# Side-chain replacements in an antibody Fv against UPF0235 protein ENJ11_10600

Target, UPF0235 protein ENJ11_10600 from Pseudomonadota: MKLQIKVIPSSSRDAFAGWLGETLKIKVKAPPEKGRANKAVIKFLEKALQLPKGSISIASGLTASRKTLEIDTHNSVELNEKLRDLTAEG

Starting Fv: VH: QVQLQQPGAELVKPGTSMKLSCKASGYDFTKRPMHWVKQRPGQGLEWIGMIRPFDLTTKYNENFKSKATLTVDKSSSTAYMQFSSLTSEDSAVYYCVRFKFRYGHPVKLKAYWGQGTTLTVSS VL: DIVLTQSPASLAVSLGQRATISCRASESLLYDGHNNLHWYQQKPGQPPKLLIFRGSNLASGIPVRFSGSGSRTDFTLTINPVEADDVATYYCHQVRNGTWTFGSGTKLEIK

Here is the predicted structure of the unmutated complex.
Amino acid sequence: MKLQIKVIPSSSRDAFAGWLGETLKIKVKAPPEKGRANKAVIKFLEKALQLPKGSISIASGLTASRKTLEIDTHNSVELNEKLRDLTAEG
Amino acid sequence: QVQLQQPGAELVKPGTSMKLSCKASGYDFTKRPMHWVKQRPGQGLEWIGMIRPFDLTTKYNENFKSKATLTVDKSSSTAYMQFSSLTSEDSAVYYCVRFKFRYGHPVKLKAYWGQGTTLTVSS
Amino acid sequence: DIVLTQSPASLAVSLGQRATISCRASESLLYDGHNNLHWYQQKPGQPPKLLIFRGSNLASGIPVRFSGSGSRTDFTLTINPVEADDVATYYCHQVRNGTWTFGSGTKLEIK
């Protein structure tokens, strides 16, 4: 499953910050340097979606704020709906 | 089975602050947002706001931003709504509410409502 | 913000007849492949009970005489046939952009 994200580093907390079109905004406390924000985003998403460690990798945008993630899942439709539920404020 | 437990009634004086509780059981409290709804006697339903326990994200109806603060205690699976400076206009039933969404086809959605707390603000 | 306009405000229907309640949204509720409009029944002293979710899906344990139809901005709750137990207030409900909106309610009475 592919997921487009925008990472907002150096925030006060790790949190979902809503959708901008098909792009999910994610706040992390971690700074952008030395791949720390990338590791924090992956850890945050694995925890939120209850995925095994190593399930998420960066398909593109390794050094950019806008990234495409690859998520290893048995059921991408189910995972996407879980993500939409968790990130919805409703 | 999912339950949302609220105190049945609270009586308070104007100008005080107060904290209403909603204790959740029967599911992973951190997985779903908790919503709060106001209903004055003989009136319709008003959405107050939501809190997502996982990341503490909150969202408020603009009309309630200065009136209510939503918090959670993850260790006790309890959501709270704290009022600032109560008035008689705050006299209402307050519900906590969550959805259970089960993705699949056919899609099943369940709504779980607390029994409500009747708040009376009396001078 | 999305406004839900519910009509009528009250409705009197004979037992065994059809009741129809309308809900109109100020913008489309079709997103993520679903019409995100829900219907509730509320009796005095009770919390609301979910009847219909996402426009037309019957909630668990709800009799088939309740049905929902419509799409995008225009939605209808139908009760056919009306029974004495259906005396209640009915609300439409939307969830979009992380906010909830309720219609103003329709009181159903037996004529």

The site combines a target strand carrying Ala15 and Phe16, helices carrying Phe44, Ala48 and Leu86, and the tail, Ala88 to Gly90. At the outset, heavy-chain CDR-H2 makes most of the contacts. Numbering is sequential along each chain.

Nothing here is measured: structures and binding effects alike are computational predictions. Each variant is built on the best design so far, the parent.

## Variant 1

Versus the parent, the heavy-chain Arg52→Gly variant is probably a far weaker binder. The arginine hydrogen-bonds to the backbone of target Phe16 and Leu86, linking strand and helix. Glycine has no side chain to span that gap, and the complex no longer models convincingly.

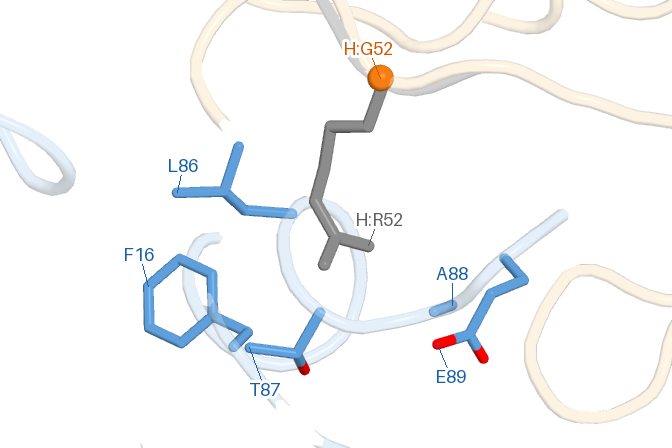
Heavy-chain Arg52→Gly overlaid on the parent's pose near target Phe16 and Leu86, with the old side chain gray, the new orange and the target blue. Dashes in these pictures mark polar contacts in a single prediction; a bond that most other predictions lack is treated as absent in the text.

## Variant 2

With heavy-chain Lys59→Ser and Phe101→Met and light-chain Gly98→Asp, predicted affinity falls far behind the parent's. No reliable placement emerges. Serine cannot reproduce the lysine's salt bridge to target Glu89, and the aspartate adds negative charge near that same glutamate. Either could hurt, but the three replacements cannot be separated.

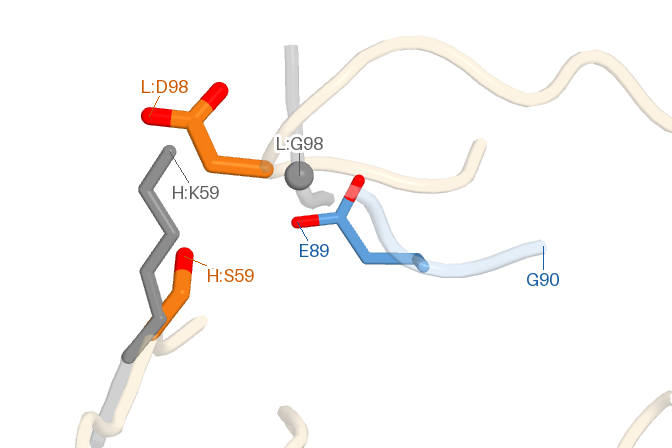
Light-chain Gly98→Asp and heavy-chain Lys59→Ser beside target Glu89 and Gly90.

## Variant 3

Engineered into the parent, heavy-chain Phe54→Trp and light-chain Asp32→Glu, Arg54→Leu and Val95→Pro greatly loosen predicted binding. The docking becomes uncertain. Heavy-chain Phe54 sits against target Phe16, Phe44 and Ala48, where an indole may be too bulky, though light-chain Val95 also touches target Gly90. The other two positions have no lasting contact.

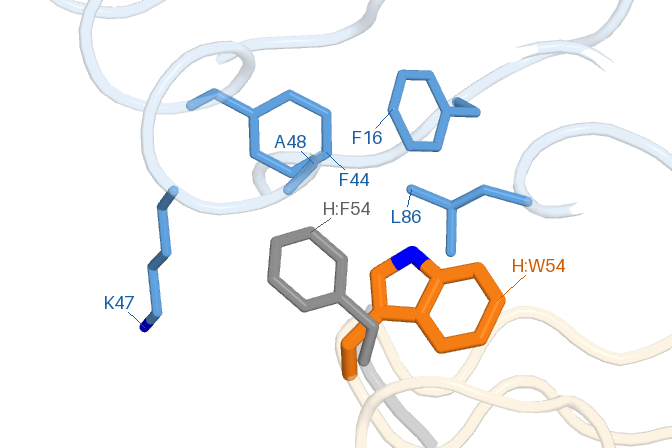
Heavy-chain Phe54→Trp overlaid on the parent's pose among target Phe16, Phe44, Ala48 and Leu86.

## Variant 4

The variant carrying heavy-chain Phe54→Tyr and Asp55→Pro with light-chain Gly98→Glu is probably much weaker than the parent. Its orientation on the target is unresolved. Tyrosine brings a hydroxyl to a hydrophobic patch, proline cannot make the aspartate's hydrogen bond to the target Phe16 backbone, and glutamate may repel target Glu89. Any of these might contribute.

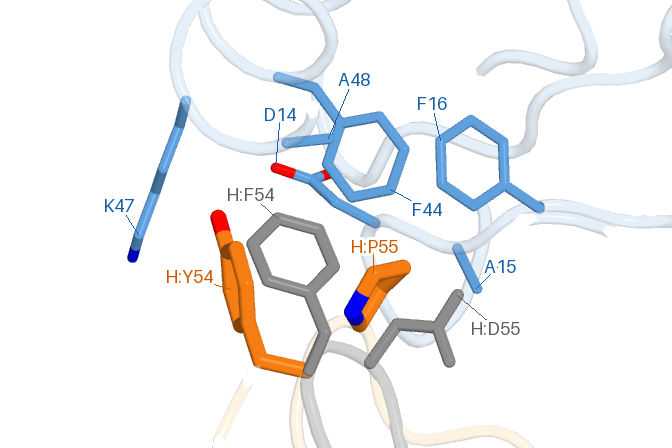
Heavy-chain Asp55→Pro and Phe54→Tyr overlaid on the parent's pose near target Ala15, Phe16 and Phe44.

## Variant 5

The computed affinity of the heavy-chain Pro33→Thr variant comes out about even with the parent's. Both residues merely graze target Ala88, which may explain the tolerance. Heavy-chain Phe54 picks up target Leu86 without evident benefit, and the parent stays.

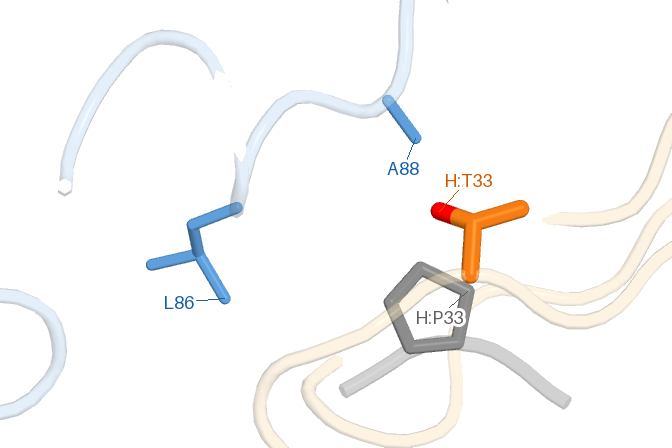
Heavy-chain Pro33→Thr near target Leu86 and Ala88.

## Variant 6

Together, heavy-chain Lys31→Gln, Pro33→Ala, Phe101→Asn and Gly104→Tyr tighten predicted binding. Where glycine made no stable contact, the tyrosine lies against target Asn80, Glu81 and Arg84 and hydrogen-bonds to the last two, suiting a polar helix face. Heavy-chain Gln31 settles onto target Leu86, while positions 33 and 101 remain peripheral.

Heavy-chain Phe54, Thr57 and Arg102 also gain contacts, with target Leu86, Arg13 and Glu81 respectively. The credit belongs to the set, and all four replacements carry forward.

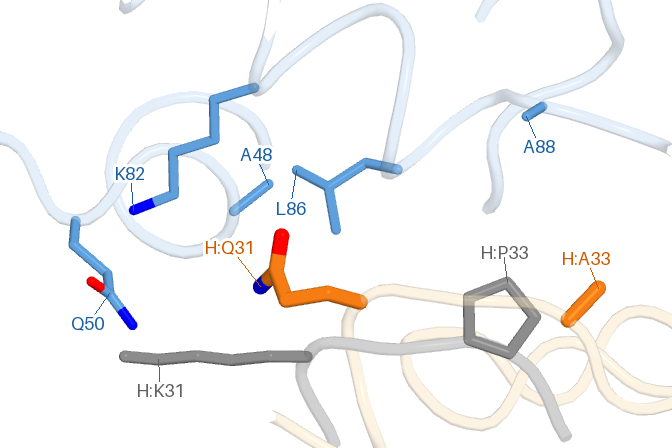
Heavy-chain Lys31→Gln and Pro33→Ala near target Gln50, Leu86 and Ala88.

## Variant 7

Versus the parent, the heavy-chain Lys100→Asp variant is probably the stronger binder. Neither residue holds the target, so the charge reversal presumably acts indirectly, perhaps by reshaping CDR-H3. Heavy-chain residues 102 to 104 lose contacts with target Glu81, while heavy-chain Arg52, Lys59 and Asn101 gain packing on target Phe16, Glu89 and Gly90 respectively. This becomes the parent.

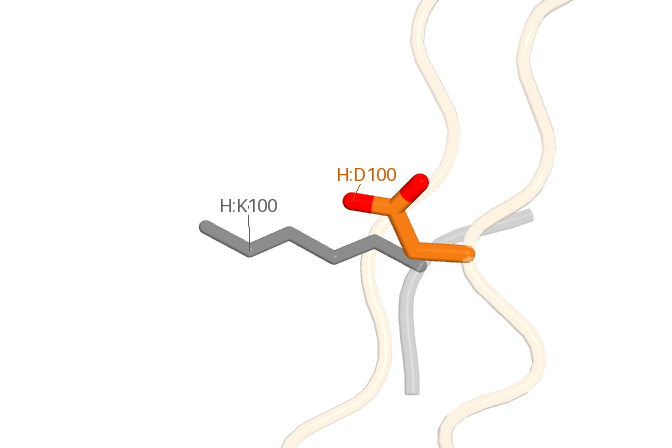
Heavy-chain Lys100→Asp, with no target residue close enough to draw.

## Variant 8

With heavy-chain Thr57→Val and Pro106→Gly and light-chain Asn97→Arg, modelled affinity comes out ahead. Valine, like threonine, only brushes target Arg13, Ala15 and Phe16, and neither of the other new residues engages the target. Heavy-chain Arg52 trades a salt bridge to target Glu89 and packing on Phe16 for packing on Thr87 and a hydrogen bond to the Ala88 backbone. Heavy-chain His35 loses its bond to target Glu89. These shifts do not clearly explain the gain, but all three replacements are kept.

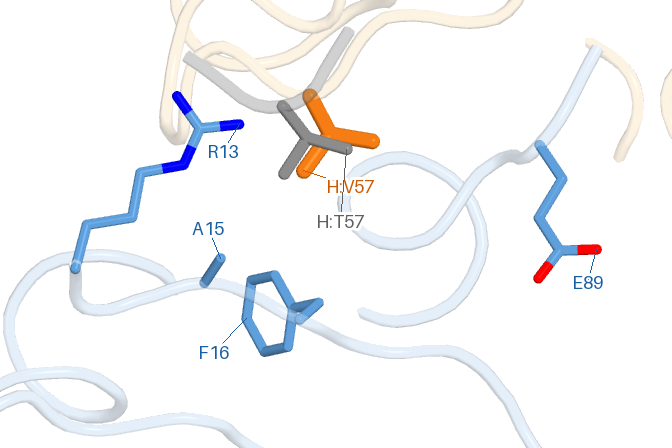
Heavy-chain Thr57→Val near target Arg13, Ala15 and Phe16.

## Variant 9

Introducing heavy-chain Arg32→His, Phe54→Leu and Tyr104→Arg sharply loosens predicted binding. Histidine gives up the salt bridge and packing with target Asp85. Leucine keeps target Phe16 and Ala48 but misses Phe44, Lys47 and Leu86. The new arginine pairs with target Glu78, apparently too little compensation.

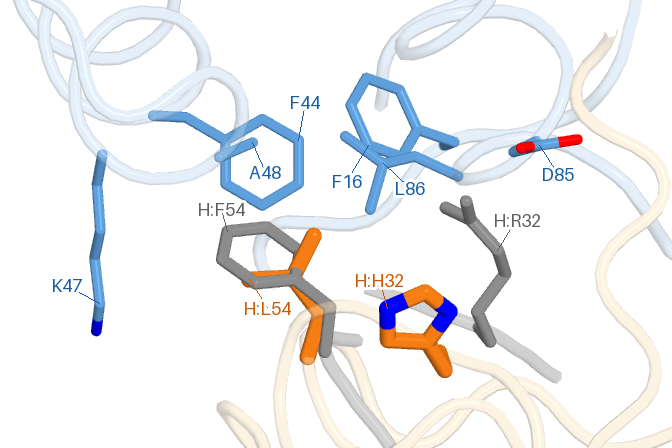
Heavy-chain Phe54→Leu and Arg32→His near target Phe16, Phe44, Asp85 and Leu86.

## Variant 10

The heavy-chain Asp55→Gln variant is probably far weaker than the parent. Glutamine still rests on target Ala15, and its backbone bonds to Arg13, but the hydrogen bond to the Phe16 backbone disappears. Heavy-chain Arg52 also releases the backbone of target Phe16 and Thr87, despite new bonds elsewhere to the tail. The short carboxylate may therefore both grip the strand and position the arginine.

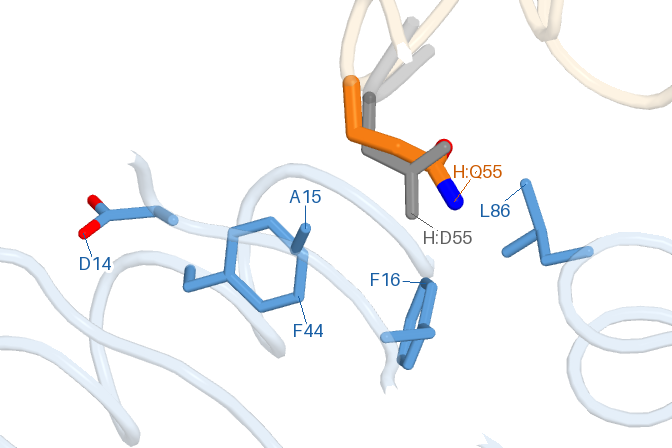
Heavy-chain Asp55→Gln near target Asp14, Ala15 and Phe16.

## Variant 11

With heavy-chain Phe54→Leu alone, predicted affinity comes out behind the parent's. Again, contacts with target Phe44, Lys47 and Leu86 go. Hydrophobicity seems insufficient without the ring's breadth. The drop is milder than in variant 9, suggesting that the other replacements there add to the cost.

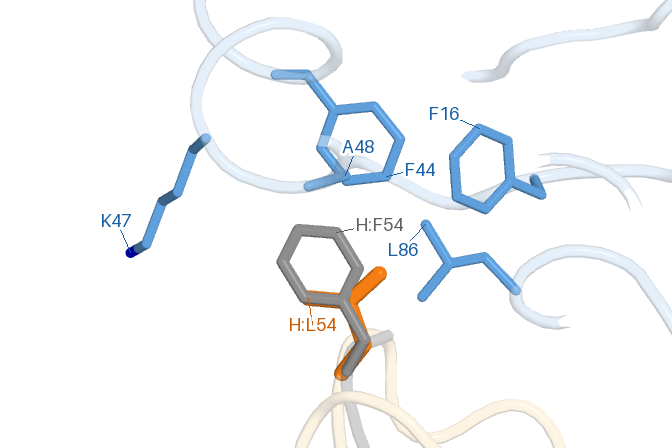
Heavy-chain Phe54→Leu among target Phe16, Phe44, Lys47, Ala48 and Leu86.

## Variant 12

Engineered into the parent, heavy-chain Leu56→Gln roughly preserves predicted binding. The leucine bonds to target Arg13 through its own backbone, so its side chain probably matters little. That bond fades to a glancing contact, while heavy-chain Tyr104 gains packing on target Glu81. The parent is retained.

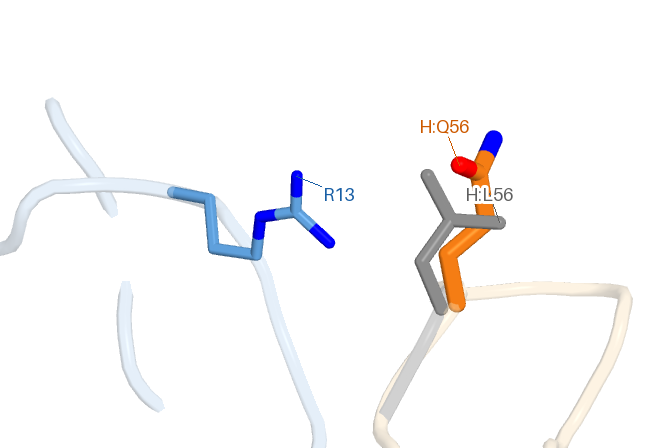
Heavy-chain Leu56→Gln beside target Arg13.

## Variant 13

Versus the parent, the variant with heavy-chain Arg32→His and Val107→Thr and light-chain Trp100→Phe is probably weaker. Histidine touches target Asp85 this time but, being shorter and mostly neutral, forms no salt bridge. The phenylalanine packs against target Gly90, and position 107 stays off the interface. The lost ion pair is the likeliest cause, though it is not isolated.

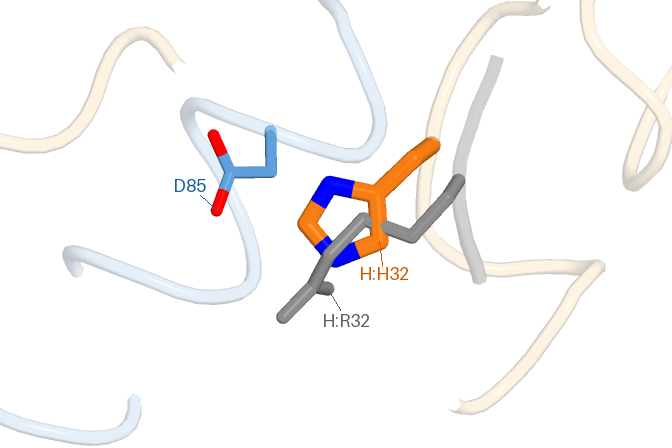
Heavy-chain Arg32→His beside target Asp85.

## Variant 14

The computed affinity of the heavy-chain Phe54→Gly variant falls far below the parent's. With nothing left to cover target Phe16, Phe44, Lys47, Ala48 and Leu86, no credible complex is found. Phenylalanine, leucine and glycine thus form a descending series, consistent with a need to fill this patch.

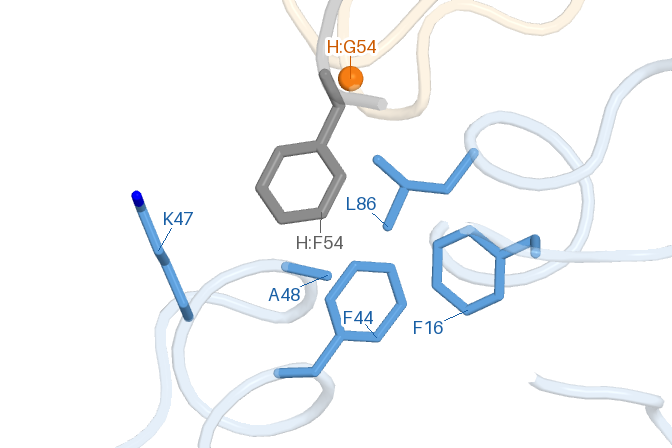
Heavy-chain Phe54→Gly overlaid on the parent's pose among target Phe16, Phe44, Ala48 and Leu86.

## Variant 15

Combining heavy-chain Arg52→Lys, Tyr103→Gln and Tyr104→Thr loosens predicted binding. Arginine bonds to the backbone of target Phe16, Leu86, Thr87 and Ala88, whereas lysine retains only Leu86. The threonine adds a hydrogen bond to target Glu81, and the glutamine skims Arg84. Lysine keeps the charge, so the guanidinium's spread of donors may be what is missing, although the tyrosine replacements could contribute.

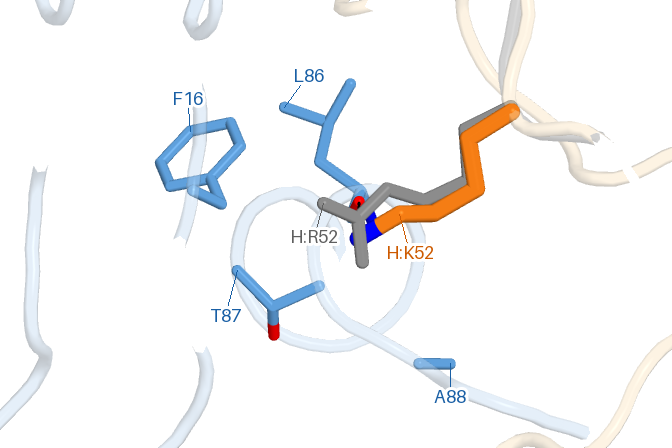
Heavy-chain Arg52→Lys near target Phe16, Leu86, Thr87 and Ala88.

## Variant 16

The variant with heavy-chain Val107→Thr and light-chain Tyr31→Lys and Thr99→Pro is probably a stronger binder than the parent. None of these positions has a persistent target contact before or after. Heavy-chain Trp47 takes over from His35 against target Gly90, which hardly explains the gain. All three replacements carry forward.

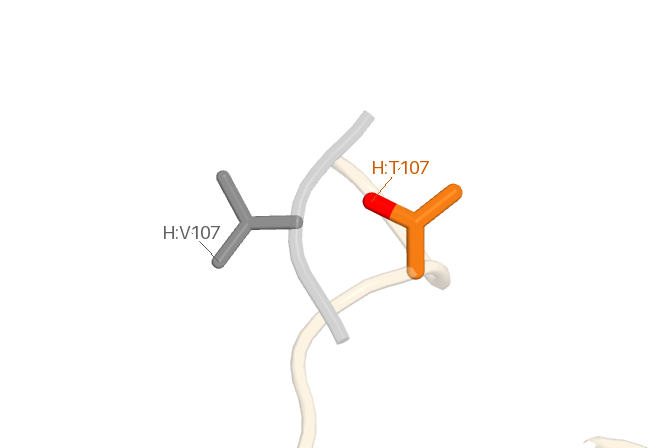
Heavy-chain Val107→Thr, with the parent overlaid on the new pose and no target residue close enough to draw.

## Variant 17

With heavy-chain Arg52→Tyr, predicted affinity comes out far behind. The model finds no dependable binding mode. A rigid ring with a single hydroxyl presumably cannot reach the target backbone at both Phe16 and Leu86 to Ala88, as arginine does. The parent stands.

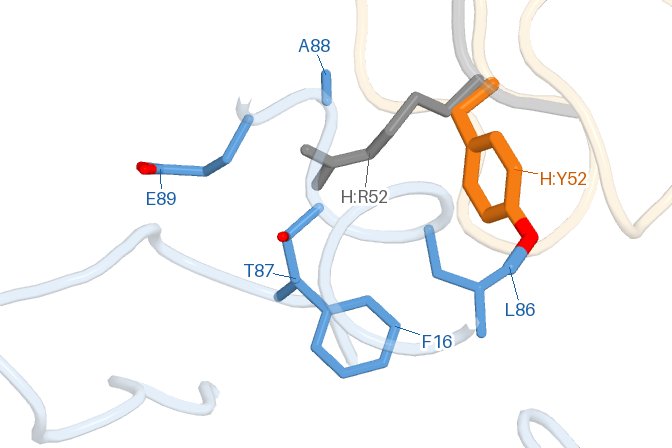
Heavy-chain Arg52→Tyr overlaid on the parent's pose near target Phe16, Leu86, Thr87 and Ala88.

## The resulting design

Variant 16 is the best overall, with a confidently modelled interface and predicted binding far stronger than at the start.

Final Fv: VH: QVQLQQPGAELVKPGTSMKLSCKASGYDFTQRAMHWVKQRPGQGLEWIGMIRPFDLVTKYNENFKSKATLTVDKSSSTAYMQFSSLTSEDSAVYYCVRFDNRYYHGTKLKAYWGQGTTLTVSS VL: DIVLTQSPASLAVSLGQRATISCRASESLLKDGHNNLHWYQQKPGQPPKLLIFRGSNLASGIPVRFSGSGSRTDFTLTINPVEADDVATYYCHQVRRGPWTFGSGTKLEIK

It carries heavy-chain Gln31, Ala33, Val57, Asp100, Asn101, Tyr104, Gly106 and Thr107, and light-chain Lys31, Arg97 and Pro99.

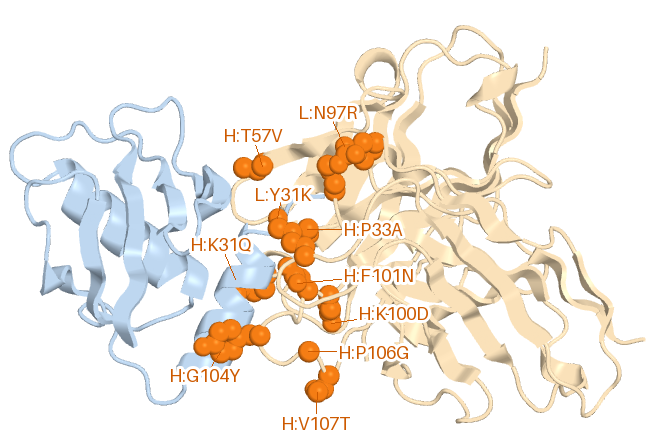
The final complex, with the target pale blue, the Fv pale orange and side chains that differ from the start as orange spheres.

## What this target wants

The predictions favor keeping three heavy-chain CDR-H2 residues: Arg52 to bond to the target backbone across strand and tail, Phe54 to fill the patch around target Phe16, Phe44 and Leu86, and a short, acidic Asp55 against the strand. Every variant altering one of them is predicted to bind less well.

Around this core, on less direct evidence, they favor positive charge facing the target's acidic helix, with heavy-chain Arg32 at Asp85 and Arg102 at Glu81 and Asp85. Heavy-chain Tyr104 covers target Val77, Asn80 and Glu81, and heavy-chain Asp28 and Gln31 meet target Gln50. Heavy-chain Trp47, Met50 and Lys59 and light-chain Trp100 cradle the tail.

The models argue against shrinking heavy-chain Phe54, substituting Arg52 or lengthening Asp55 and, more tentatively, against new acids near target Glu89. Heavy-chain positions 33 and 56 look tolerant. Several predicted gains come from loop residues with little or no target contact, so the most promising approach is to vary those surroundings while leaving the core intact.